The starting design was a 114-residue nanobody directed against subunit 31 of the Mediator of RNA polymerase II transcription from Tilletia. The structures described here were modeled, and every statement about binding is a prediction drawn from them rather than a measurement.

Target sequence: MSAPLPLPLPASSPTPPTPAEREANQTRFSTELEFVSALSSPAYLASLAQRGVLHDARFVRYLHYLAQHWRTPEYARFVRYPAGLTMLGYLLEEDFRGAVGAEGWEEMARNKMVGHWATWRTASSSS

Starting nanobody: QVQLVETGGGLVQPGGSLRLSCTASGFTLSGRFVTWYRQAPGKQRELVAVIFGRDDGTNYTDSVRGRFTISRDNTKNMVYLQMNSLKPEDTAVYYCNVNSKGSWGQGTQVTVSS

Backbone model:
Amino acid sequence: MSAPLPLPLPASSPTPPTPAEREANQTRFSTELEFVSALSSPAYLASLAQRGVLHDARFVRYLHYLAQHWRTPEYARFVRYPAGLTMLGYLLEEDFRGAVGAEGWEEMARNKMVGHWATWRTASSSS
Amino acid sequence: QVQLVETGGGLVQPGGSLRLSCTASGFTLSGRFVTWYRQAPGKQRELVAVIFGRDDGTNYTDSVRGRFTISRDNTKNMVYLQMNSLKPEDTAVYYCNVNSKGSWGQGTQVTVSS
């Protein structure tokens, strides 16, 4: 059997990707997956806030880019920690980004947001 | 012209209850992520409770979980913090905040002492 396909590709691609393009795409996929998964860590999010990254416009654009792909069923099926996808969605809101890193936030975040876990289990199990 | 106003604080004995209110002028609280913070003398302002705009999901720090309840009334453009079983450690100035608006009200003082 051939090597497993690394990712869903964008809707159109005029030519088959070269080997170098496949390798770059695989690296990008792995990097993005690792980052989205890390968003489930309250300590990681607090560190982003402490470094000032959450107010950086380029970083916010990156979050929107990730949300466009990783919150779709095609990509979400690869995410082991669905809480990371939930956090990605919340991080798109400036009001939420302003609370990350506040005193007490990391403790609060460890106790999962009320009202989301049943949906989370259903979404992750249906792939 | 954006303002947030906190009311409902006061002096109360341990074990008592208070309900804080947060109102906004110049914008609506409906559909927004709203946070209650508190700041005791000599301490950093700390997060207490949050309410999400889309689904009204809530979360709390461990120090208040089970005792405080955040809620929203969109018809009155208000967010509340119901505080039960108050302890001396809850003594602080309480603030509501919508972080994208970048301003803080004066807060409302809660004092818990015998």
């Amino acid at each position: 059997m051939s090597a497993p396909l690394p990712l869903p590709l964008p809707a159109s691609s005029p030519t088959p990707p070269t080997p170098a393009e496949r390798e770059a795409n695989q690296t990008r996929f792995s990097t993005e997956l690792e980052f989205v998964s890390a968003l489930s860590s309250p300590a990681y999010l607090a560190s982003l806030a402490q470094r000032g990254v959450l107010h950086d416009a380029r970083f916010v654009r990156y979050l929107h880019y990730l949300a466009q792909h990783w919150r779709t069923p095609e990509y979400a099926r690869f995410v082991r920690y669905p809480a990371g996808l939930t956090m990605l969605g919340y991080l798109l809101e400036e009001d939420f980004r302003g609370a990350v890193g506040a005193e007490g936030w990391e403790e609060m975040a460890r106790n999962k947001m009320v009202g989301h876990w049943a949906t989370w289990r259903t979404a992750s199990s249906s792939s | 012209q954006v303002q947030l106003v906190e009311t409902g604080g006061g002096l109360v004995q341990p074990g008592g209850s208070l309900r804080l209110s947060c109102t906004a002028s110049g914008f609506t609280l409906s559909g927004r992520f709203v946070t209650w913070y508190r700041q005791a003398p000599g301490k950093q302002r700390e997060l207490v409770a949050v309410i999400f705009g889309r689904d009204d999901g809530t979360n709390y720090t461990d120090s208040v979980r089970g005792r405080f309840t955040i809620s929203r009334d969109n018809t009155k453009n208000m967010v509340y913090l119901q505080m039960n079983s108050l302890k001396p450690e809850d003594t602080a100035v309480y603030y509501c905040n919508v972080n994208s608006k970048g301003s803080w009200g004066q807060g409302t003082q809660v004092t818990v002492s015998s």

Residues are numbered sequentially along each chain, without an antibody numbering scheme. In CDR1, Arg32 formed a salt bridge with target Asp95, and Phe33 lay against target Asp95, Phe96 and Ala99. In CDR2, Phe52 rested on target Tyr90, Phe96 and Met113, while Thr58 and Asn59 made hydrogen bonds to the target backbone. From CDR3, Asn99 and Ser100 both bonded to target Asp95. The framework also took part, with Leu47 against target Trp105 and Met108.

Each step modified the parent sequence, meaning the best design so far, and a variant took over that role only if it was predicted to bind better.

## Step 1: G57I/S100I

In the presence of G57I/S100I, predicted binding to the target appeared greatly diminished. The variant could not be placed reliably. In the parent, Gly57 of CDR2 had only brushed target Val114, whereas Ser100 of CDR3 had bonded to target Asp95. Isoleucine adds bulk at both sites and lacks serine's hydroxyl, so either replacement could have been responsible.

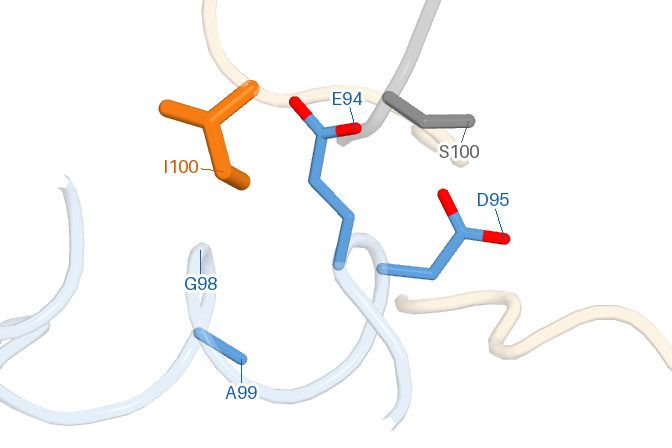
S100I overlaid on the parent's pose near target Glu94 and Asp95, with the old side chain gray, the new one orange and target residues blue. The close-ups each come from a single predicted structure, whose polar contacts are dashed; a bond that most other predictions lack is treated as absent in the text.

## Step 2: F52L/T58I

The modeled interaction between the target and the F52L/T58I variant suffered. Leu52 still met target Tyr90 and Met113 but no longer Phe96, suggesting that it filled this hydrophobic patch less fully. Ile58 preserved the backbone-to-backbone bond with target Val114. Gains elsewhere, including a salt bridge from binder Arg54 to target Glu93, did not compensate.

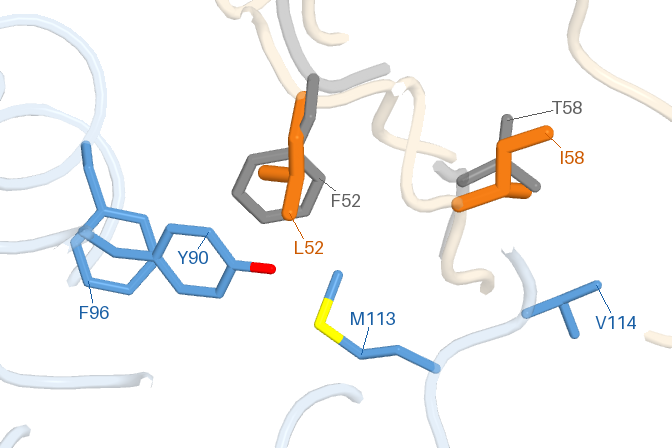
F52L/T58I with target Tyr90, Phe96, Met113 and Val114.

## Step 3: N59Q/S100G

All told, the N59Q/S100G variant was predicted to bind the target far more weakly. No dependable binding mode emerged. Asn59 had bonded to the backbone of target Met108 while lying against Met108 and Met113. Glutamine's extra carbon may have misplaced the amide, and glycine removed the Ser100 hydroxyl beside target Asp95.

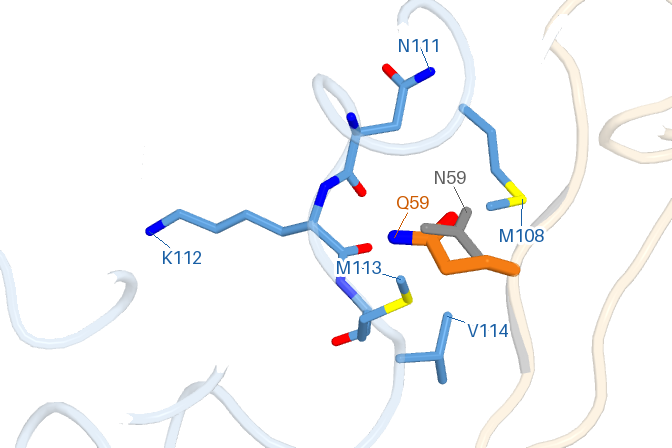
N59Q overlaid on the parent's pose near target Met108, Asn111 and Met113.

## Step 4: F33I/T58D/N99D

With F33I/T58D/N99D present, computed binding appeared sharply reduced. The variant's position was uncertain, leaving only the old contacts as clues. Ile33 removed the ring lying against target Phe96, Asp58 introduced a charge beside target Val114, and Asp99 put an acid where asparagine had bonded to target Asp95. Repulsion between those two acids was one plausible cause.

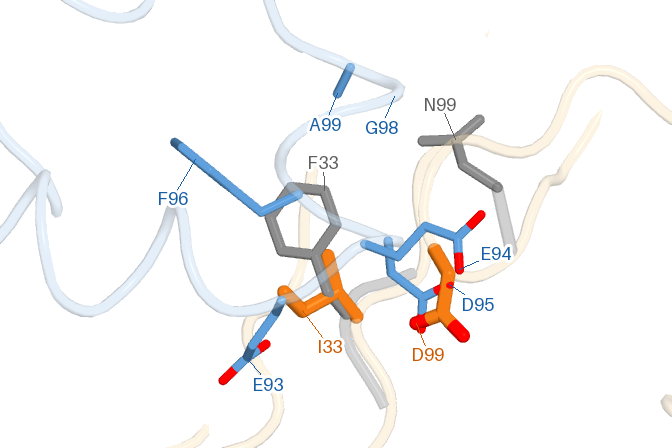
F33I/N99D overlaid on the parent's pose near target Asp95, Phe96 and Ala99.

## Step 5: D55L/N59F/N99R

The predicted interaction between the target and the D55L/N59F/N99R variant suffered badly. Modeling yielded no trustworthy arrangement. Binder Asp55 had merely grazed target His116, but both asparagines had bonded to the target backbone. Phenylalanine cannot supply such a side-chain bond, and arginine may have been too long to reproduce one.

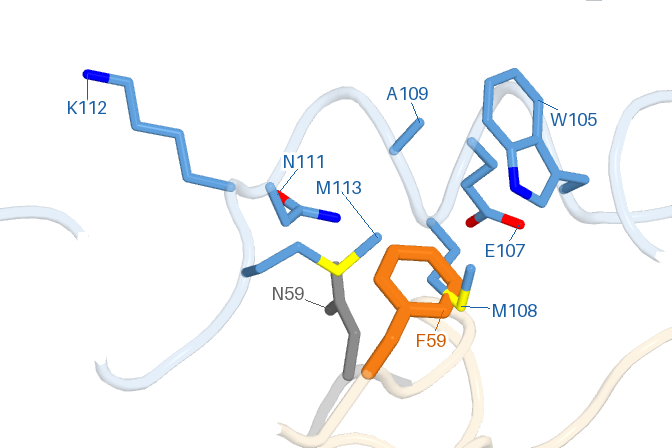
N59F overlaid on the parent's pose near target Met108, Asn111 and Met113.

## Step 6: V50L/N99Y

Overall, the V50L/N99Y variant was expected to bind the target more weakly. Leu50 in CDR2 touched target Met108, as valine had. Tyr99 reached further, adding target His55 and Glu94, but now bonded to Asp95 through its own backbone instead of its side chain. Broader contact did not mean a better prediction, although the two replacements could not be judged separately.

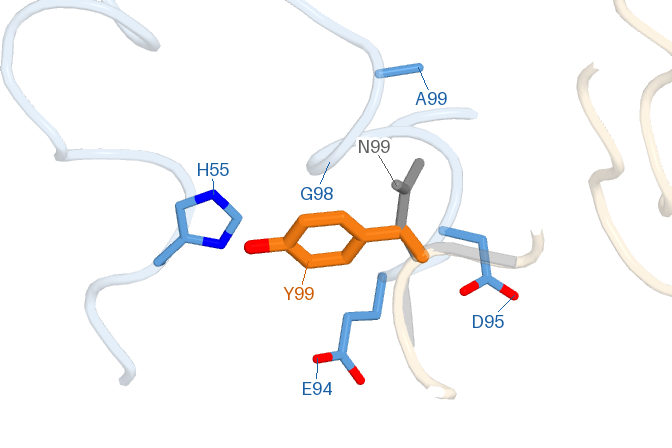
N99Y with target His55, Glu94, Asp95 and Gly98.

## Step 7: N99L

In the presence of N99L, predicted binding appeared severely diminished. This single replacement was enough to leave the nanobody without a well-defined placement. Leucine is close to asparagine in size but cannot repeat its hydrogen bond to the backbone of target Asp95, which suggested that polarity mattered here.

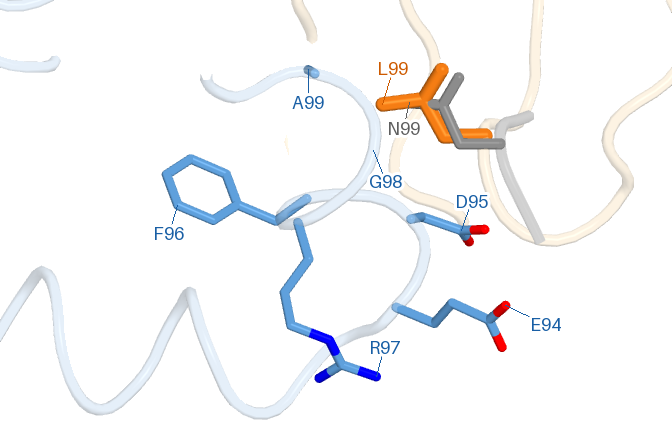
N99L overlaid on the parent's pose near target Asp95, Gly98 and Ala99.

## Step 8: F33L/N59D/N99G

The computed interaction between the target and the F33L/N59D/N99G variant deteriorated greatly. The complex was too uncertain to interpret. Leu33 gave up the aromatic ring beside target Phe96, Asp59 could not donate a side-chain bond to the backbone of target Met108, and Gly99 had no side chain to offer target Asp95. Any of these may have contributed.

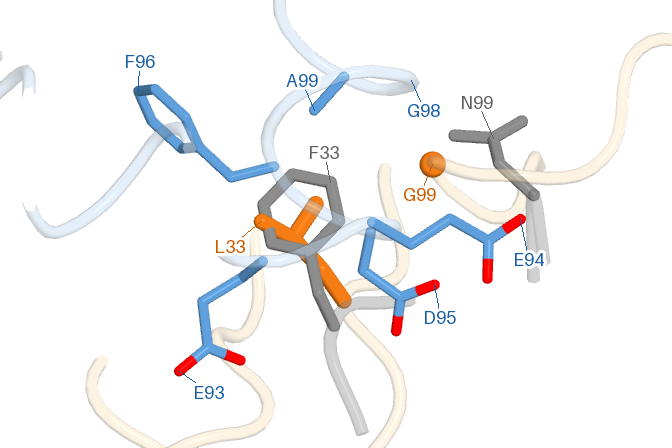
F33L/N99G with target Asp95, Phe96 and Ala99.

## Step 9: G57Q/V98R/N99K

All told, the G57Q/V98R/N99K variant was predicted to bind less well. Gln57 gained a hydrogen bond to target Lys112, but Arg98 in CDR3 found no lasting partner, where valine had skimmed target Asp95. Lys99 touched only target Gly98, so the added positive charges formed no salt bridges with the nearby acids. Binder Phe52 and Ser100 also lost contact with target Phe96 and Glu94, respectively.

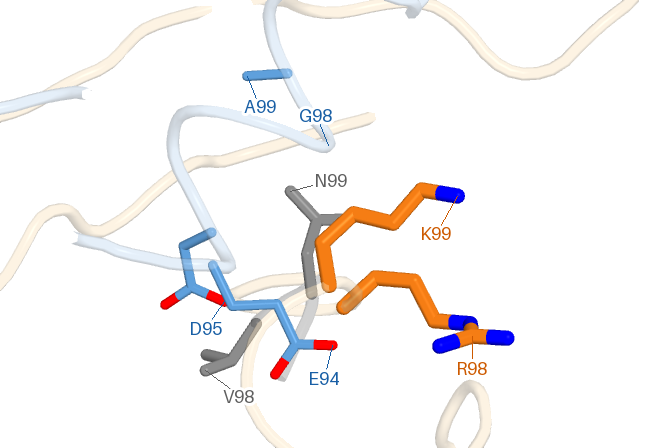
V98R/N99K with target Glu94, Asp95 and Gly98.

## Step 10: N59L/N99K

With N59L/N99K present, modeled binding appeared much weaker. No convincing complex was obtained. Leucine might seem suited to target Met108 and Met113, but it sacrificed the backbone bond made by Asn59. Lys99 had allowed a defined complex in step 9, casting some suspicion on Leu59, although the accompanying replacements differed.

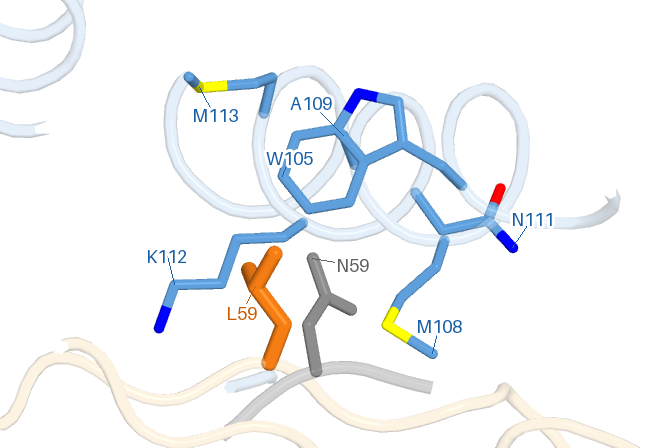
N59L with target Met108, Asn111 and Met113.

## Step 11: T35V/G57A

The predicted interaction between the target and the T35V/G57A variant benefited, and this became the parent sequence. Val35 in CDR1 touched target Ala99 as lightly as threonine had. Ala57 extended glycine's faint contact with target Val114 to Tyr90, Met113 and His116, perhaps filling a small gap. Binder Asn59 gained a bond to the backbone of target Asn111, while Asn99 lost its bond to Asp95. Neither replacement could be credited alone.

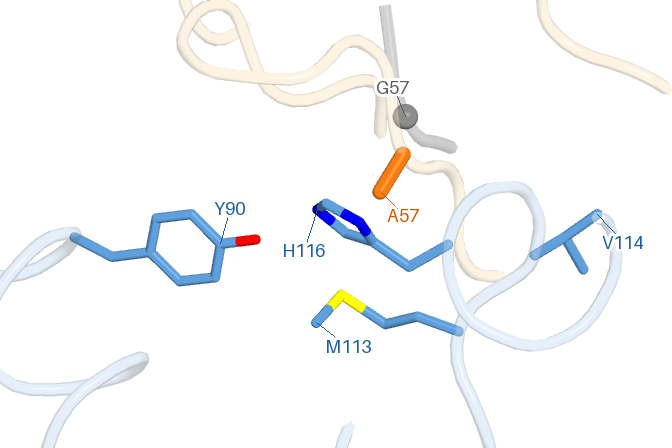
G57A with target Tyr90, Met113, Val114 and His116.

## Step 12: V34I/F52L/G102K

On balance, the V34I/F52L/G102K variant was expected to bind more weakly. Binder positions 34 and 102 had no consistent contact with the target before or after. Leu52 kept target Tyr90 and reached Trp117 but left Phe96 and Met113, again suggesting a poorer fit. Framework Tyr60 and Asp62 also lost their backbone bonds to target Asn111 and Glu107.

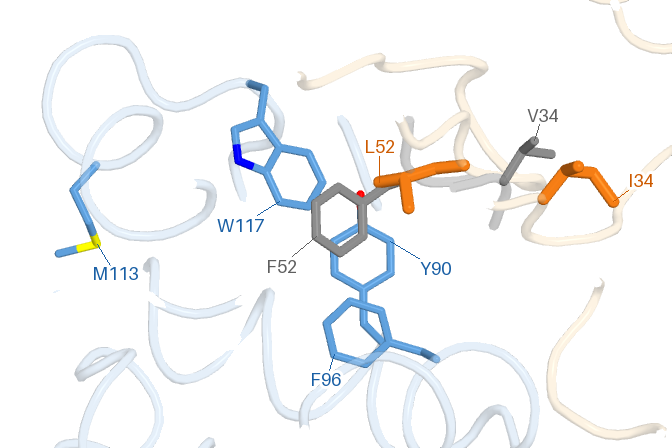
V34I/F52L with target Tyr90, Phe96, Met113 and Trp117.

## Step 13: V50L/F52W/K101T

In the presence of V50L/F52W/K101T, computed binding appeared greatly diminished. Leu50 stayed against target Met108, and Thr101 lost lysine's slight contact with target Glu94. Trp52 retained target Tyr90 and Phe96 but not Met113. Its larger ring may have displaced neighbors, since bonds from binder Asp55 to target Tyr90 and from binder Tyr60 to target Asn111 also disappeared.

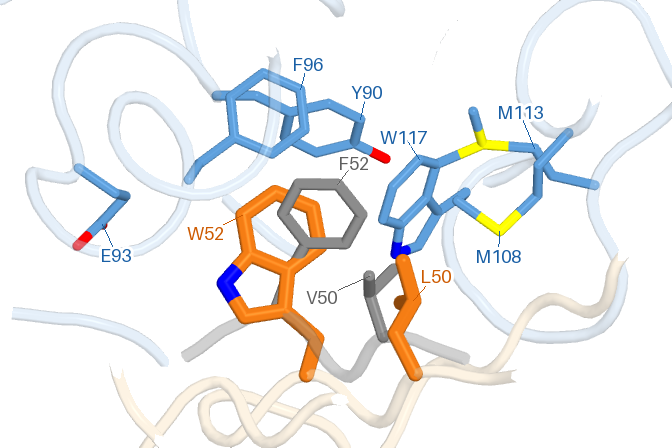
V50L/F52W with target Tyr90, Phe96, Met108 and Met113.

## Step 14: N99H

The modeled interaction between the target and the N99H variant benefited, making it the new parent sequence. By now, Asn99 only skimmed target Glu94 and Asp95. His99 settled against target Asp95, Gly98 and Ala99 and bonded to the Gly98 backbone, while framework Tyr37 regained contact with target Ala102. A compact polar ring probably helped by combining surface contact with hydrogen bonding.

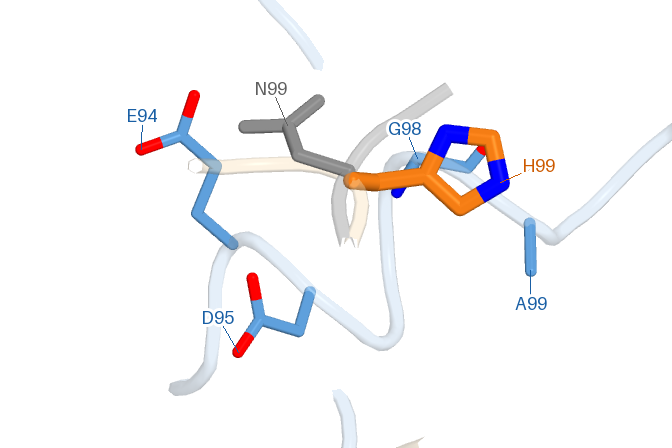
N99H with target Glu94, Asp95, Gly98 and Ala99.

## Step 15: F52M/D55K

All told, the F52M/D55K variant was predicted to bind the target more weakly. Met52 preserved phenylalanine's contacts with target Tyr90, Phe96 and Met113. Lys55, however, gave up aspartate's hydrogen bond to target Tyr90 and found no stable substitute. Framework Tyr60 and Arg65 lost bonds to target Asn111 and Lys112, and these polar losses may have explained the decline.

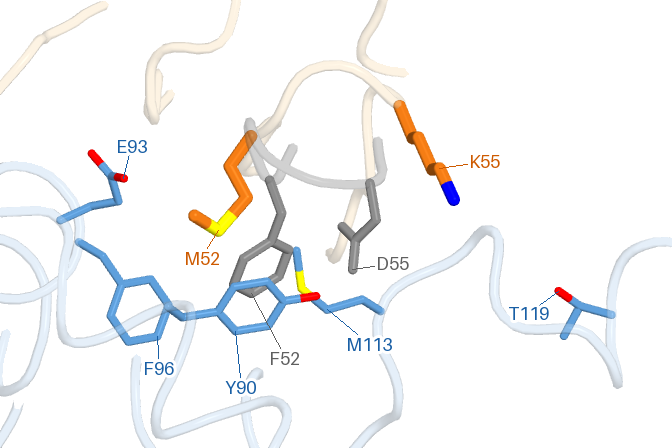
F52M/D55K with target Tyr90, Phe96 and Met113.

## Step 16: T58F/N59F

With T58F/N59F present, predicted binding appeared drastically reduced. Where the nanobody sat was unclear. Thr58 had bonded to the backbone of target Val114 through both main chain and side chain, and Asn59 to the backbones of target Met108 and Asn111. Two bulky nonpolar rings could not make those side-chain bonds and may have crowded the site.

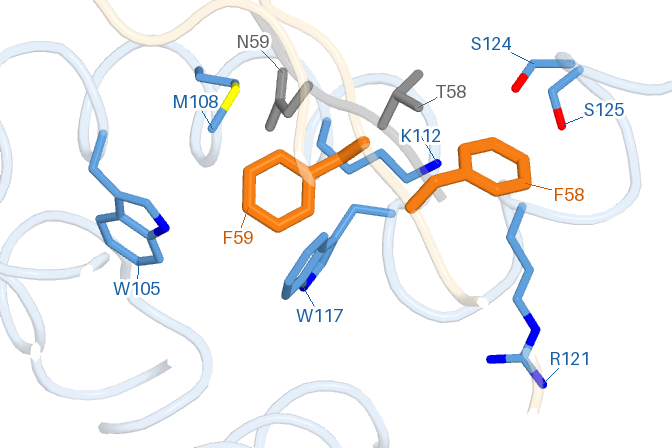
T58F/N59F with target Trp105, Met108, Lys112 and Trp117.

## Step 17: A57V

The computed interaction between the target and the A57V variant suffered. Valine still brushed target Tyr90 and His116 but lost alanine's light contacts with target Met113, Val114 and Gly115. Binder Phe52 also came away from target Phe96 and Met113. Position 57 seemed to have little spare room, consistent with the earlier variants carrying isoleucine or glutamine there.

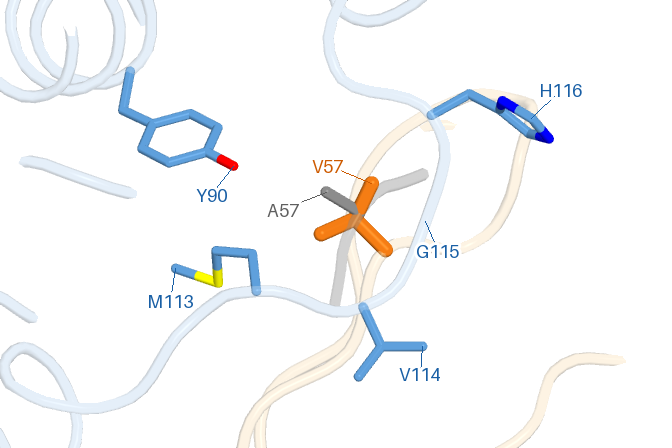
A57V with target Tyr90, Met113, Val114 and His116.

## Step 18: F52M/G53F/D55K

Overall, the F52M/G53F/D55K variant was predicted to bind the target more strongly, and it was carried forward. Met52 kept phenylalanine's partners, and Lys55 exchanged the bond to target Tyr90 for a glancing contact with Trp120. Where Gly53 had made no regular contact, Phe53 lay against target Tyr90, Glu93 and Phe96. Only G53F distinguished this variant from step 15, so it accounted for the reversal, probably by covering unused aromatic surface. The gain came despite lost contacts from binder Tyr37 and Ser100 to target Ala102 and Glu94.

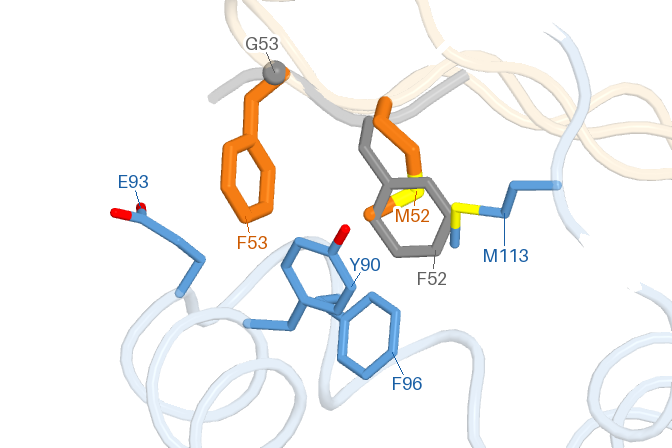
F52M/G53F with target Tyr90, Glu93, Phe96 and Met113.

## The resulting design

The best design carried T35V/F52M/G53F/D55K/G57A/N99H. It was predicted to bind far better than the starting nanobody, and its interface was modeled with confidence.

Final sequence: QVQLVETGGGLVQPGGSLRLSCTASGFTLSGRFVVWYRQAPGKQRELVAVIMFRKDATNYTDSVRGRFTISRDNTKNMVYLQMNSLKPEDTAVYYCNVHSKGSWGQGTQVTVSS

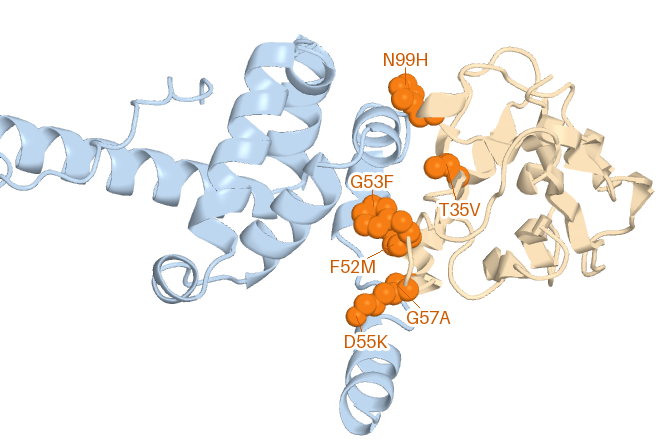
The whole final complex, with the target pale blue, the binder pale orange and side chains that differ from the start as orange spheres.

The predictions favored hydrophobic coverage of the target patch around Tyr90, Phe96 and Met113, supplied by Phe33, an aromatic ring at binder position 53, and phenylalanine or methionine at 52. Methionine was favorable only alongside Phe53, and variants with leucine or tryptophan at 52 fared worse. Leu47 and Val50 covered target Met108, and position 57 suited a side chain as small as alanine.

Around this core, the models favored compact hydrogen-bonding residues: Thr58 and Asn59 along the target backbone from Met108 to Val114, and His99 and Ser100 beside target Asp95. Framework Tyr60, Asp62 and Arg65 added bonds near target Asn111. The predictions argued against extra bulk at 57 and leucine at 99. Less directly, because other replacements accompanied them, they also discouraged charged residues at 99 and giving up Phe33, Asn59 or Ser100.